Client: What is the target, and where does the binder sit?

Consultant: It is a four-helix bundle protein. The site spans its N-terminal stretch, a helix and loop in mid-sequence, and its C-terminal helix.

Client: These are the sequences.

Target: MVKINRFEDLVAWQEARKLTNMVYWSCSGKDLSLENQIKRSAVSVMANIAEGFGRFGLRDSRQFYVTARGSVAETQSHLYVMLDSKYIDEIKFTRLYEQSRSVYKILNGLISQTVKLINRNSNN

Starting binder, an 82-residue minibinder: MDETEEEQKEIVDKLMKKFEEEVDILLEGLKNGELSPDEVLDLFMKNMKKFKEATKGKNSKEAEARFKDNQYKVIHVLALYD

The predicted pose of the binder on its target:
Amino acid sequence: MVKINRFEDLVAWQEARKLTNMVYWSCSGKDLSLENQIKRSAVSVMANIAEGFGRFGLRDSRQFYVTARGSVAETQSHLYVMLDSKYIDEIKFTRLYEQSRSVYKILNGLISQTVKLINRNSNN
Amino acid sequence: MDETEEEQKEIVDKLMKKFEEEVDILLEGLKNGELSPDEVLDLFMKNMKKFKEATKGKNSKEAEARFKDNQYKVIHVLALYD
Repeated sequence: MVKINRFEDLVAWQEARKLTNMVYWSCSGKDLSLENQIKRSAVSVMANIAEGFGRFGLRDSRQFYVTARGSVAETQSHLYVMLDSKYIDEIKFTRLYEQSRSVYKILNGLISQTVKLINRNSNN
Repeated sequence: MDETEEEQKEIVDKLMKKFEEEVDILLEGLKNGELSPDEVLDLFMKNMKKFKEATKGKNSKEAEARFKDNQYKVIHVLALYD
């Protein structure tokens, strides 16, 4: 039996939390401005997934999930700057980027399924 | 001749519990490879229509909240199979 009573139960949120933790652990204080930006975008992914859960209507939830996906893309862009500036090595970059891709894929699926359910409700 | 408020609440709760059990069966079929994501959505919609028709005129804020919870359950599980 699948239990989803709170946003903490969501796999999407759990994977976003993993990404965020990995981002924080990769920040060493070498560039506080960049590090604050990537931390903020990663936290935004988690926050938007949580806000989309249990919102008033599926259309509102979809918009939060779209925003979360945008924040994943922003996090990915910052990861390249960290790599090119040598704040993280290629091994750390690959692990962070793979986790971000996992979150992005889940959000794509979530948006797609939300739209499909909206469309099926409209055709009743 | 109308049902009492207590009787209506019992009927809705029983129907909601059945609806929730049906959702769990659909999601288990998905995990076992017996149902595709689209089949789950179609069956979910069919079960939802049956629930709404059976509870017509028996409004409950608790039932509406539980129904919405099951919608999020379905889309969040299906997202992992897309």

Consultant: Every structure and binding verdict here comes from computation, not measurement. Mutations are always in the binder, and the residues they contact are the target's. Each step is compared with the reference, the best design so far.

Client: The first step is L41Y, in the binder's second helix. The leucine rests against K116 and R120.

Consultant: Predicted binding is much weaker, and the complex has no reliable model. Tyrosine may be too bulky beside those long side chains.

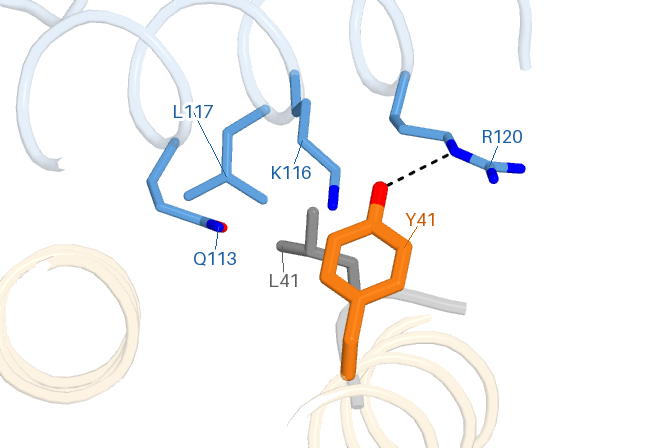
L41Y near target K116, L117 and R120, with the old side chain gray, the new one orange and target residues blue. Throughout, dashed lines are the polar contacts of just the one model drawn; the text goes by what most predictions agree on, which may be fewer bonds.

Client: What about H76F, in the third helix? The histidine contacts L10 and L110 and hydrogen-bonds to Y65.

Consultant: The modelled interface deteriorates sharply, leaving the binder's placement uncertain. Phenylalanine keeps a ring but cannot make that hydrogen bond, a plausible cause.

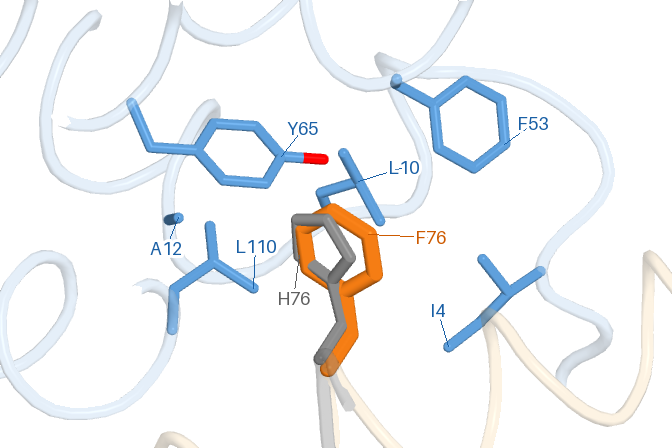
H76F with target L10, Y65 and L110.

Client: Now M48I, I75T and L80R together. M48 grazes N121, I75 meets L110, Q113 and L117, and L80 meets V11 and I106.

Consultant: This is a far poorer predicted binder, with no dependable arrangement. Polar side chains probably suit those largely hydrophobic patches badly, though no single mutation can be blamed.

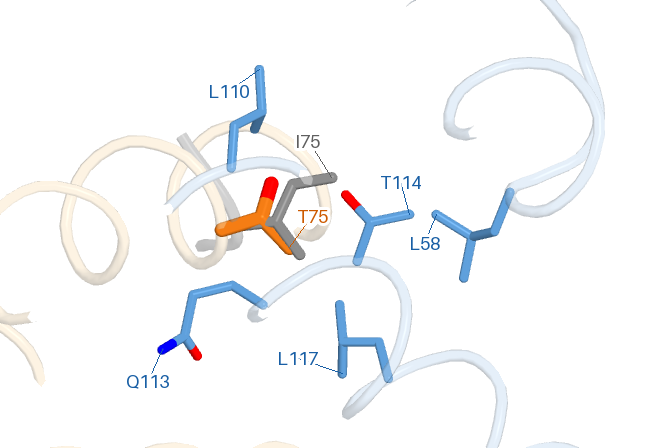
I75T with target L110, Q113, T114 and L117.

Client: And H76M, replacing the histidine that joins L10, L110 and Y65?

Consultant: It is predicted to bind far more weakly, and the model settles on no clear placement. Neither a flexible nor an aromatic hydrophobe substitutes, suggesting that histidine's polar ring matters.

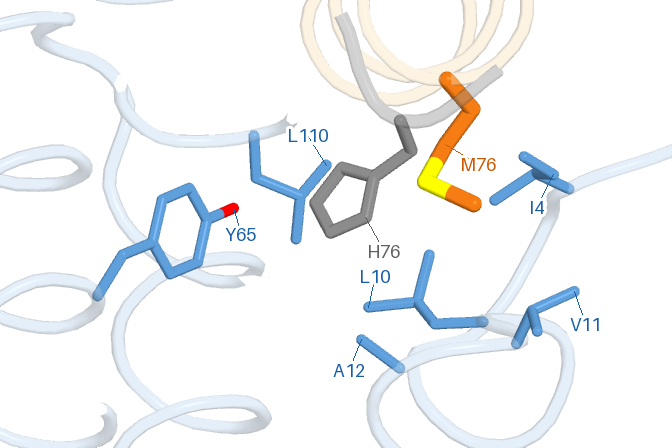
H76M with target L10, Y65 and L110.

Client: Take D42P, K73M and A79M. D42 forms a salt bridge with R120, K73 touches V2 and hydrogen-bonds to its backbone, and A79 lies against G109 and L110.

Consultant: Predicted binding falls steeply, with no trustworthy geometry. Proline could disrupt the helix, both polar links become impossible, and methionine may crowd G109. These effects cannot be separated.

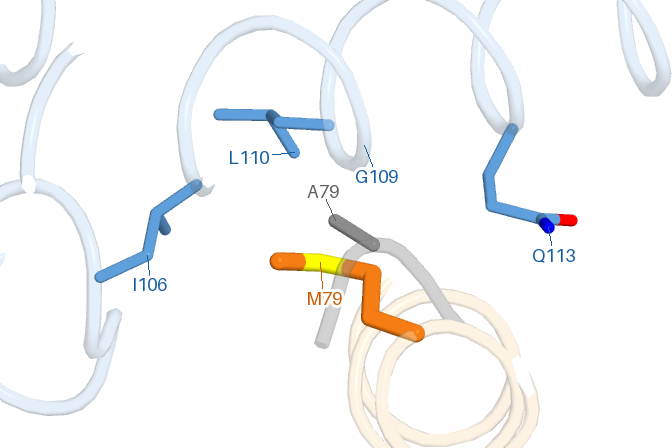
A79M with target I106, G109, L110 and Q113.

Client: What does A79R do alone, where alanine faces G109 and L110?

Consultant: The modelled interface becomes much worse, and the docking is unresolved. Glycine lets a neighbouring helix come very close, probably leaving room only for a small side chain.

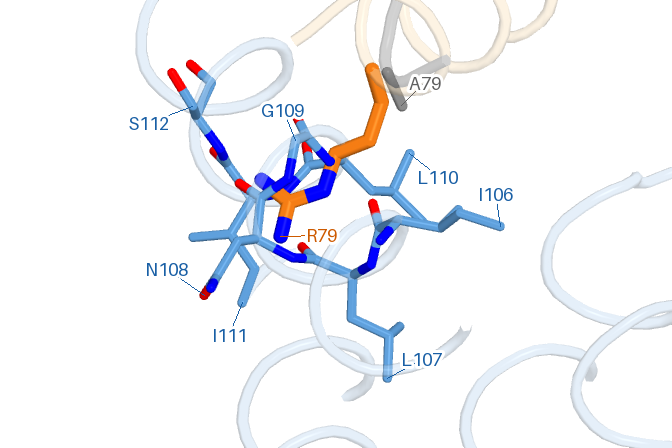
A79R, laid onto the earlier design's pose, near target G109 and L110.

Client: Next come L41I, Y72R and D82K. L41 meets K116 and R120. Y72 contacts F53, G54 and L58 and hydrogen-bonds to S61. D82, at the binder's end, touches G109 and hydrogen-bonds to S112.

Consultant: The combination is predicted to bind much more weakly and yields no credible complex. Added positive charge might be unwelcome beside the target's basic residues, but the cause is not isolated.

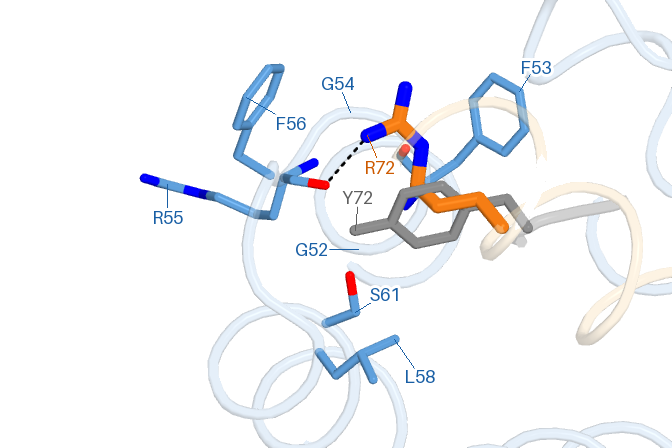
Y72R with target F53, G54, L58 and S61.

Client: How about L80W? The leucine nestles against V11 and I106.

Consultant: That makes a much poorer predicted binder, whose position is uncertain. Tryptophan is hydrophobic too, so its size or shape is the likely problem.

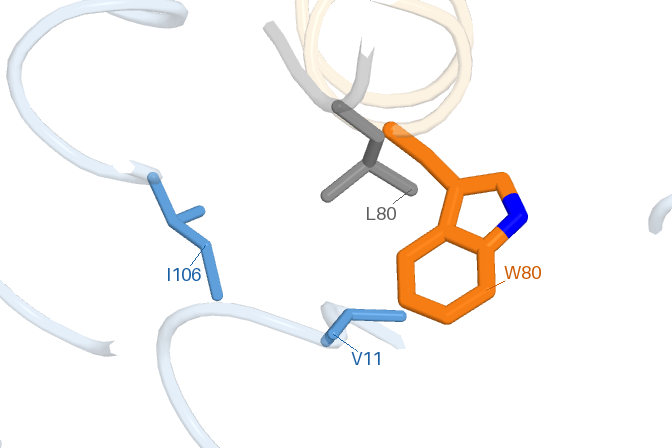
L80W with target V11 and I106.

Client: And D82K by itself, replacing the aspartate at G109 and S112?

Consultant: Predicted binding is weaker. The lysine gives up those contacts and lies against the target's K105, where like charges probably repel.

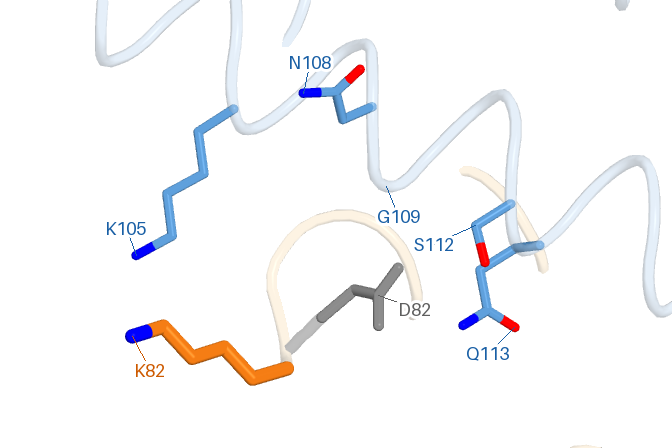
D82K with target K105, G109 and S112.

Client: K31I is in the first helix, where the lysine only brushes V2.

Consultant: Predicted binding is essentially unchanged, so the reference stays. Isoleucine touches M1, and binder Y72 gains a hydrogen bond to the F56 backbone, but neither appears to add much.

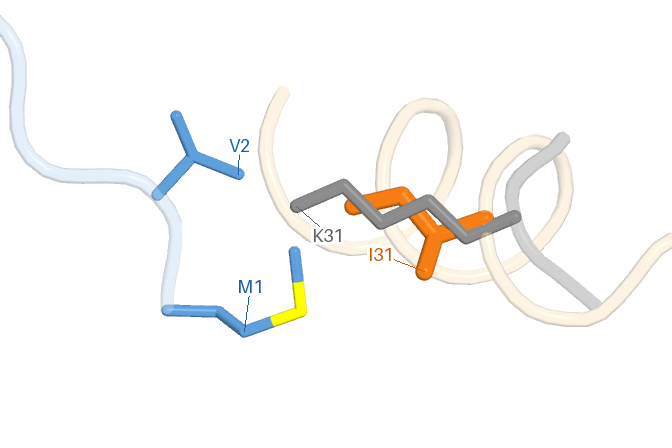
K31I with target M1 and V2.

Client: What of Q71R? The glutamine leans on L117.

Consultant: The modelled interface deteriorates. Arginine keeps L117, reaches L58 and hydrogen-bonds to the F56 backbone, but binder Y72 loses L58 and binder I75 loses Q113. Its bulky tip may displace its neighbours.

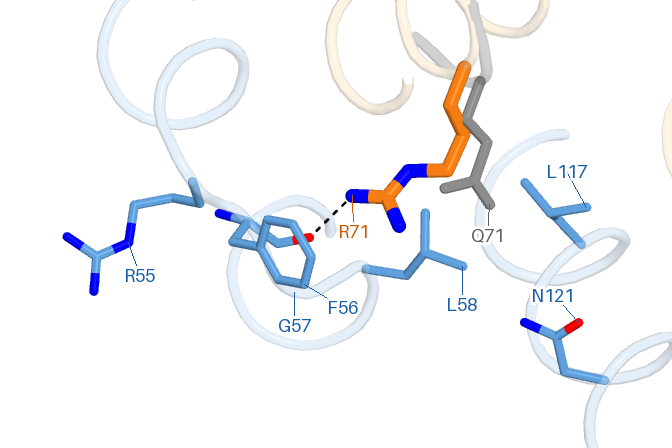
Q71R with target F56, L58 and L117.

Client: Consider K49Q, Y72R and L80F. K49 skims N124, Y72 meets F53, G54, L58 and S61, and L80 meets V11 and I106.

Consultant: Predicted binding is far weaker, without a convincing placement. Arginine at binder position 72 and an aromatic at 80 each appear in earlier setbacks, so either could contribute.

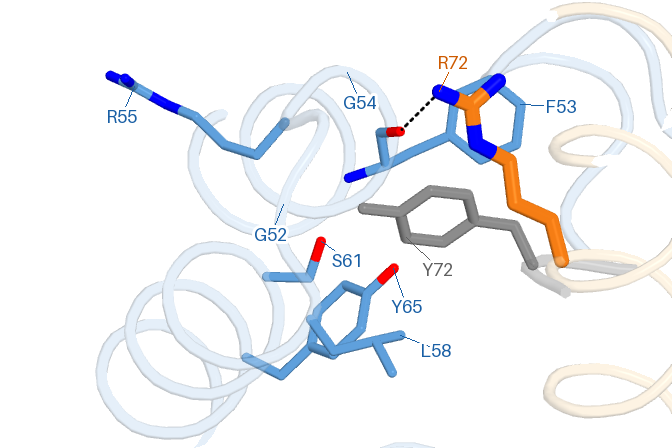
Y72R with target F53, G54, S61 and Y65.

Client: Then L41E, Q71F and A79Q? The old residues contact K116 and R120, L117, and G109 and L110, respectively.

Consultant: The result is a far poorer predicted binder with no reliable orientation. Glutamate might complement the basic pair, but it sacrifices hydrophobic contact, and glutamine may crowd G109. Their individual shares are unknown.

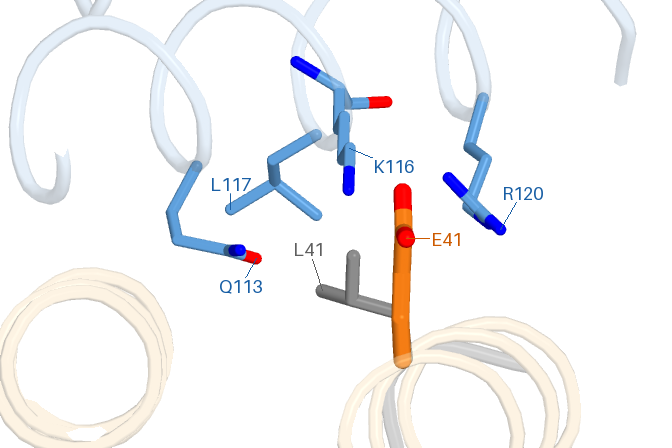
L41E, laid onto the earlier design's pose, near target K116 and R120.

Client: What happens with Q71K, at the glutamine beside L117?

Consultant: It is predicted to bind more tightly and becomes the reference. Lysine keeps the L117 contact, while binder Y72 loses G54, so the contacts do not explain the gain. Given arginine's result, positive charge alone seems insufficient; a slimmer side chain may help.

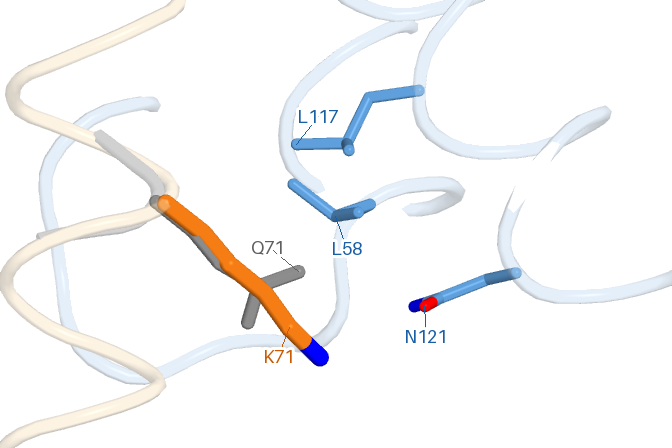
Q71K with target L58, L117 and N121.

Client: On that background, I75V. The isoleucine touches L110, Q113, T114 and L117.

Consultant: This variant is predicted to bind more weakly. Valine retains all but L110, and binder K68 loses a hydrogen bond to the R55 backbone. The shorter side chain probably fills the space less well.

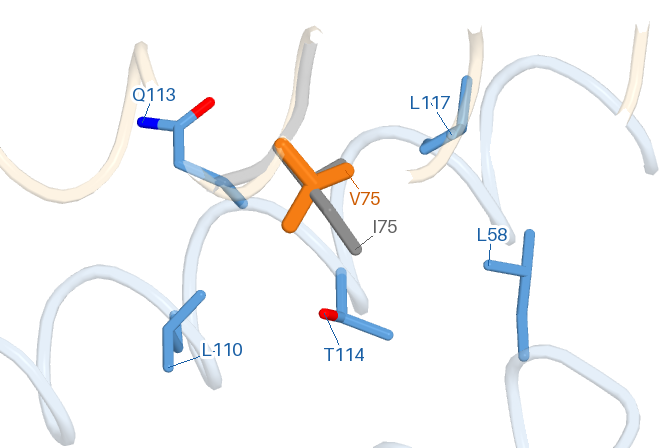
I75V with target L110, Q113, T114 and L117.

Client: And D69I? That aspartate has no consistent contact with the target.

Consultant: The modelled interface improves, and D69I joins Q71K in the reference. Isoleucine reaches F53, binder K68 and Y72 gain contact with G54, and K68 hydrogen-bonds to its backbone. A hydrophobe plausibly suits this edge better than a charge.

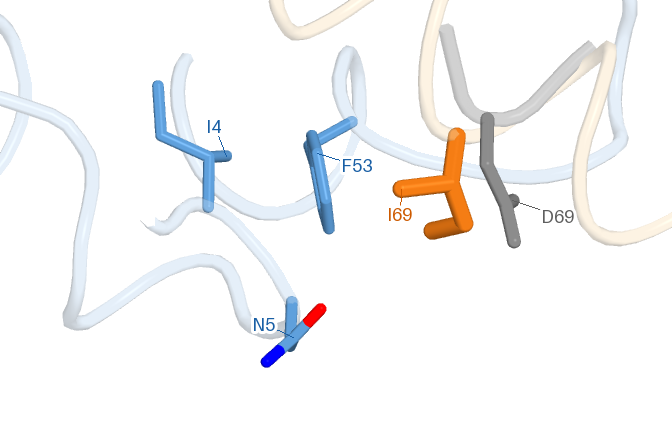
D69I with target I4, N5 and F53.

Client: What about E28Y, in the first helix, where glutamate just grazes M1?

Consultant: Predicted binding stays about level, and the mutation is not kept. Tyrosine finds no lasting contact, so this position seems peripheral.

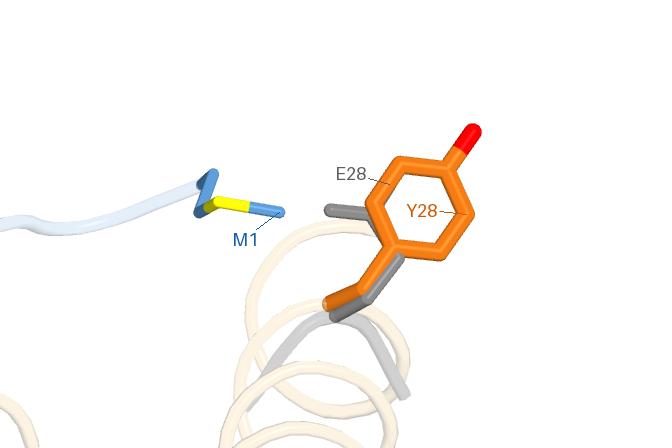
E28Y with target M1.

Client: Now D42S, K68E and Y72L. D42 pairs with R120, and K68 touches G54 and bonds to its backbone. Y72 contacts F53, G54 and L58 and hydrogen-bonds to S61 and the G57 backbone.

Consultant: Predicted binding is much weaker. Serine hardly reaches R120, glutamate rests on F56, and leucine keeps only F53. Binder I69 also loses F53, and binder V77 loses V2. Losing the salt bridge and hydrogen bonds together probably accounts for much of the drop.

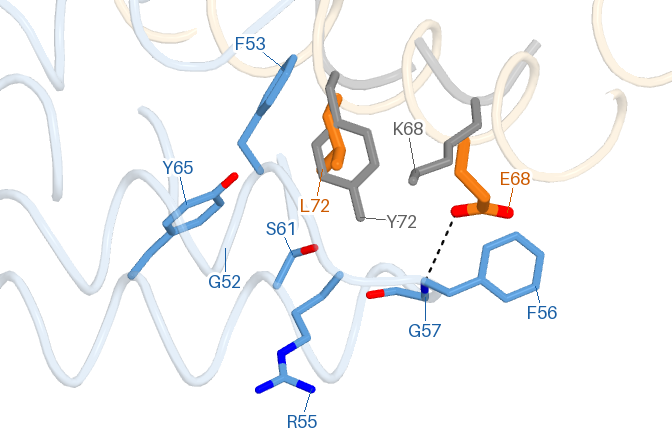
Y72L and K68E with target F53, R55, F56 and S61.

Client: And K68R, Y72Q and I75L? K68 and Y72 start with those same contacts around G54, and I75 meets L110, Q113, T114 and L117.

Consultant: This is a better predicted binder, and all three mutations enter the reference. Arginine hydrogen-bonds to the F53 backbone and lies along G54, R55 and F56. Glutamine touches F53 and hydrogen-bonds to S61 and Y65. Leucine keeps Q113, T114 and L117; it misses L110 as valine does, so that contact seems dispensable here.

Elsewhere, binder L41 gains L117, F67 gains F56, and K71 bonds to the F56 backbone, while I69 loses F53 and D82 loses its S112 bond. A closer grip on the target's loop may explain the gain, but no single mutation can take the credit.

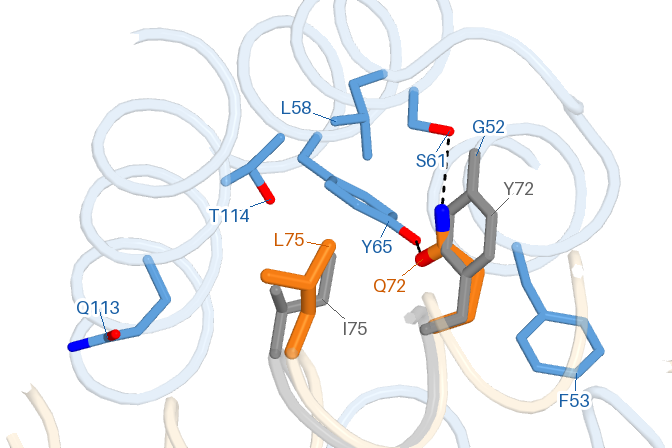
Y72Q and I75L with target F53, S61, Y65, Q113 and T114.

Client: Which design is best overall?

Consultant: That one, carrying K68R, D69I, Q71K, Y72Q and I75L. Its predicted binding is far stronger than the starting design's, and its interface is modelled with confidence.

Final binder: MDETEEEQKEIVDKLMKKFEEEVDILLEGLKNGELSPDEVLDLFMKNMKKFKEATKGKNSKEAEARFRINKQKVLHVLALYD

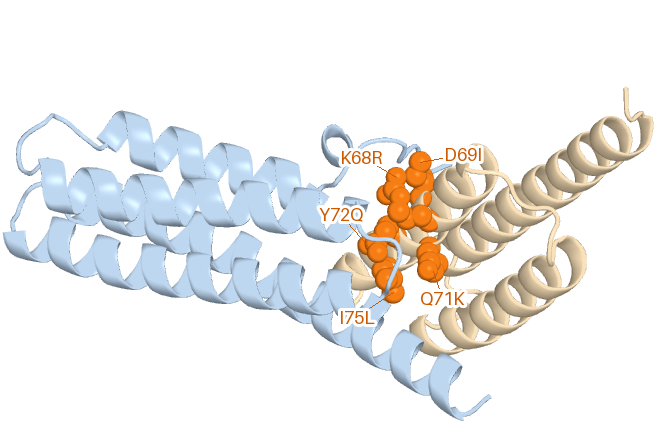
The whole final complex, with the target pale blue, the binder pale orange and side chains that differ from the start as orange spheres.

Client: So what does this target want from a binder?

Consultant: The predictions favor a closely fitted third helix: histidine at 76 bonding to target Y65, a small residue at 79 against G109, leucine at 80 against V11 and I106, and leucine or isoleucine at 75 beside L117. Around the target's F53 to F56 stretch, they favor hydrogen-bond donors, with R68, K71 and Q72 working in combination, plus isoleucine at 69, which ends up beside N5. Binder K73 holds the backbone of target V2. On the second helix, the best model keeps acidic D38 and D42 facing the basic K116 and R120 patch, with hydrophobic L41, F44 and M45 alongside.

They disfavor bulky replacements at binder positions 41, 79 and 80, hydrophobic substitutes for H76, valine at 75, arginine at 71, and lysine at 82 near target K105. The first-helix mutations at 28 and 31 make little predicted difference.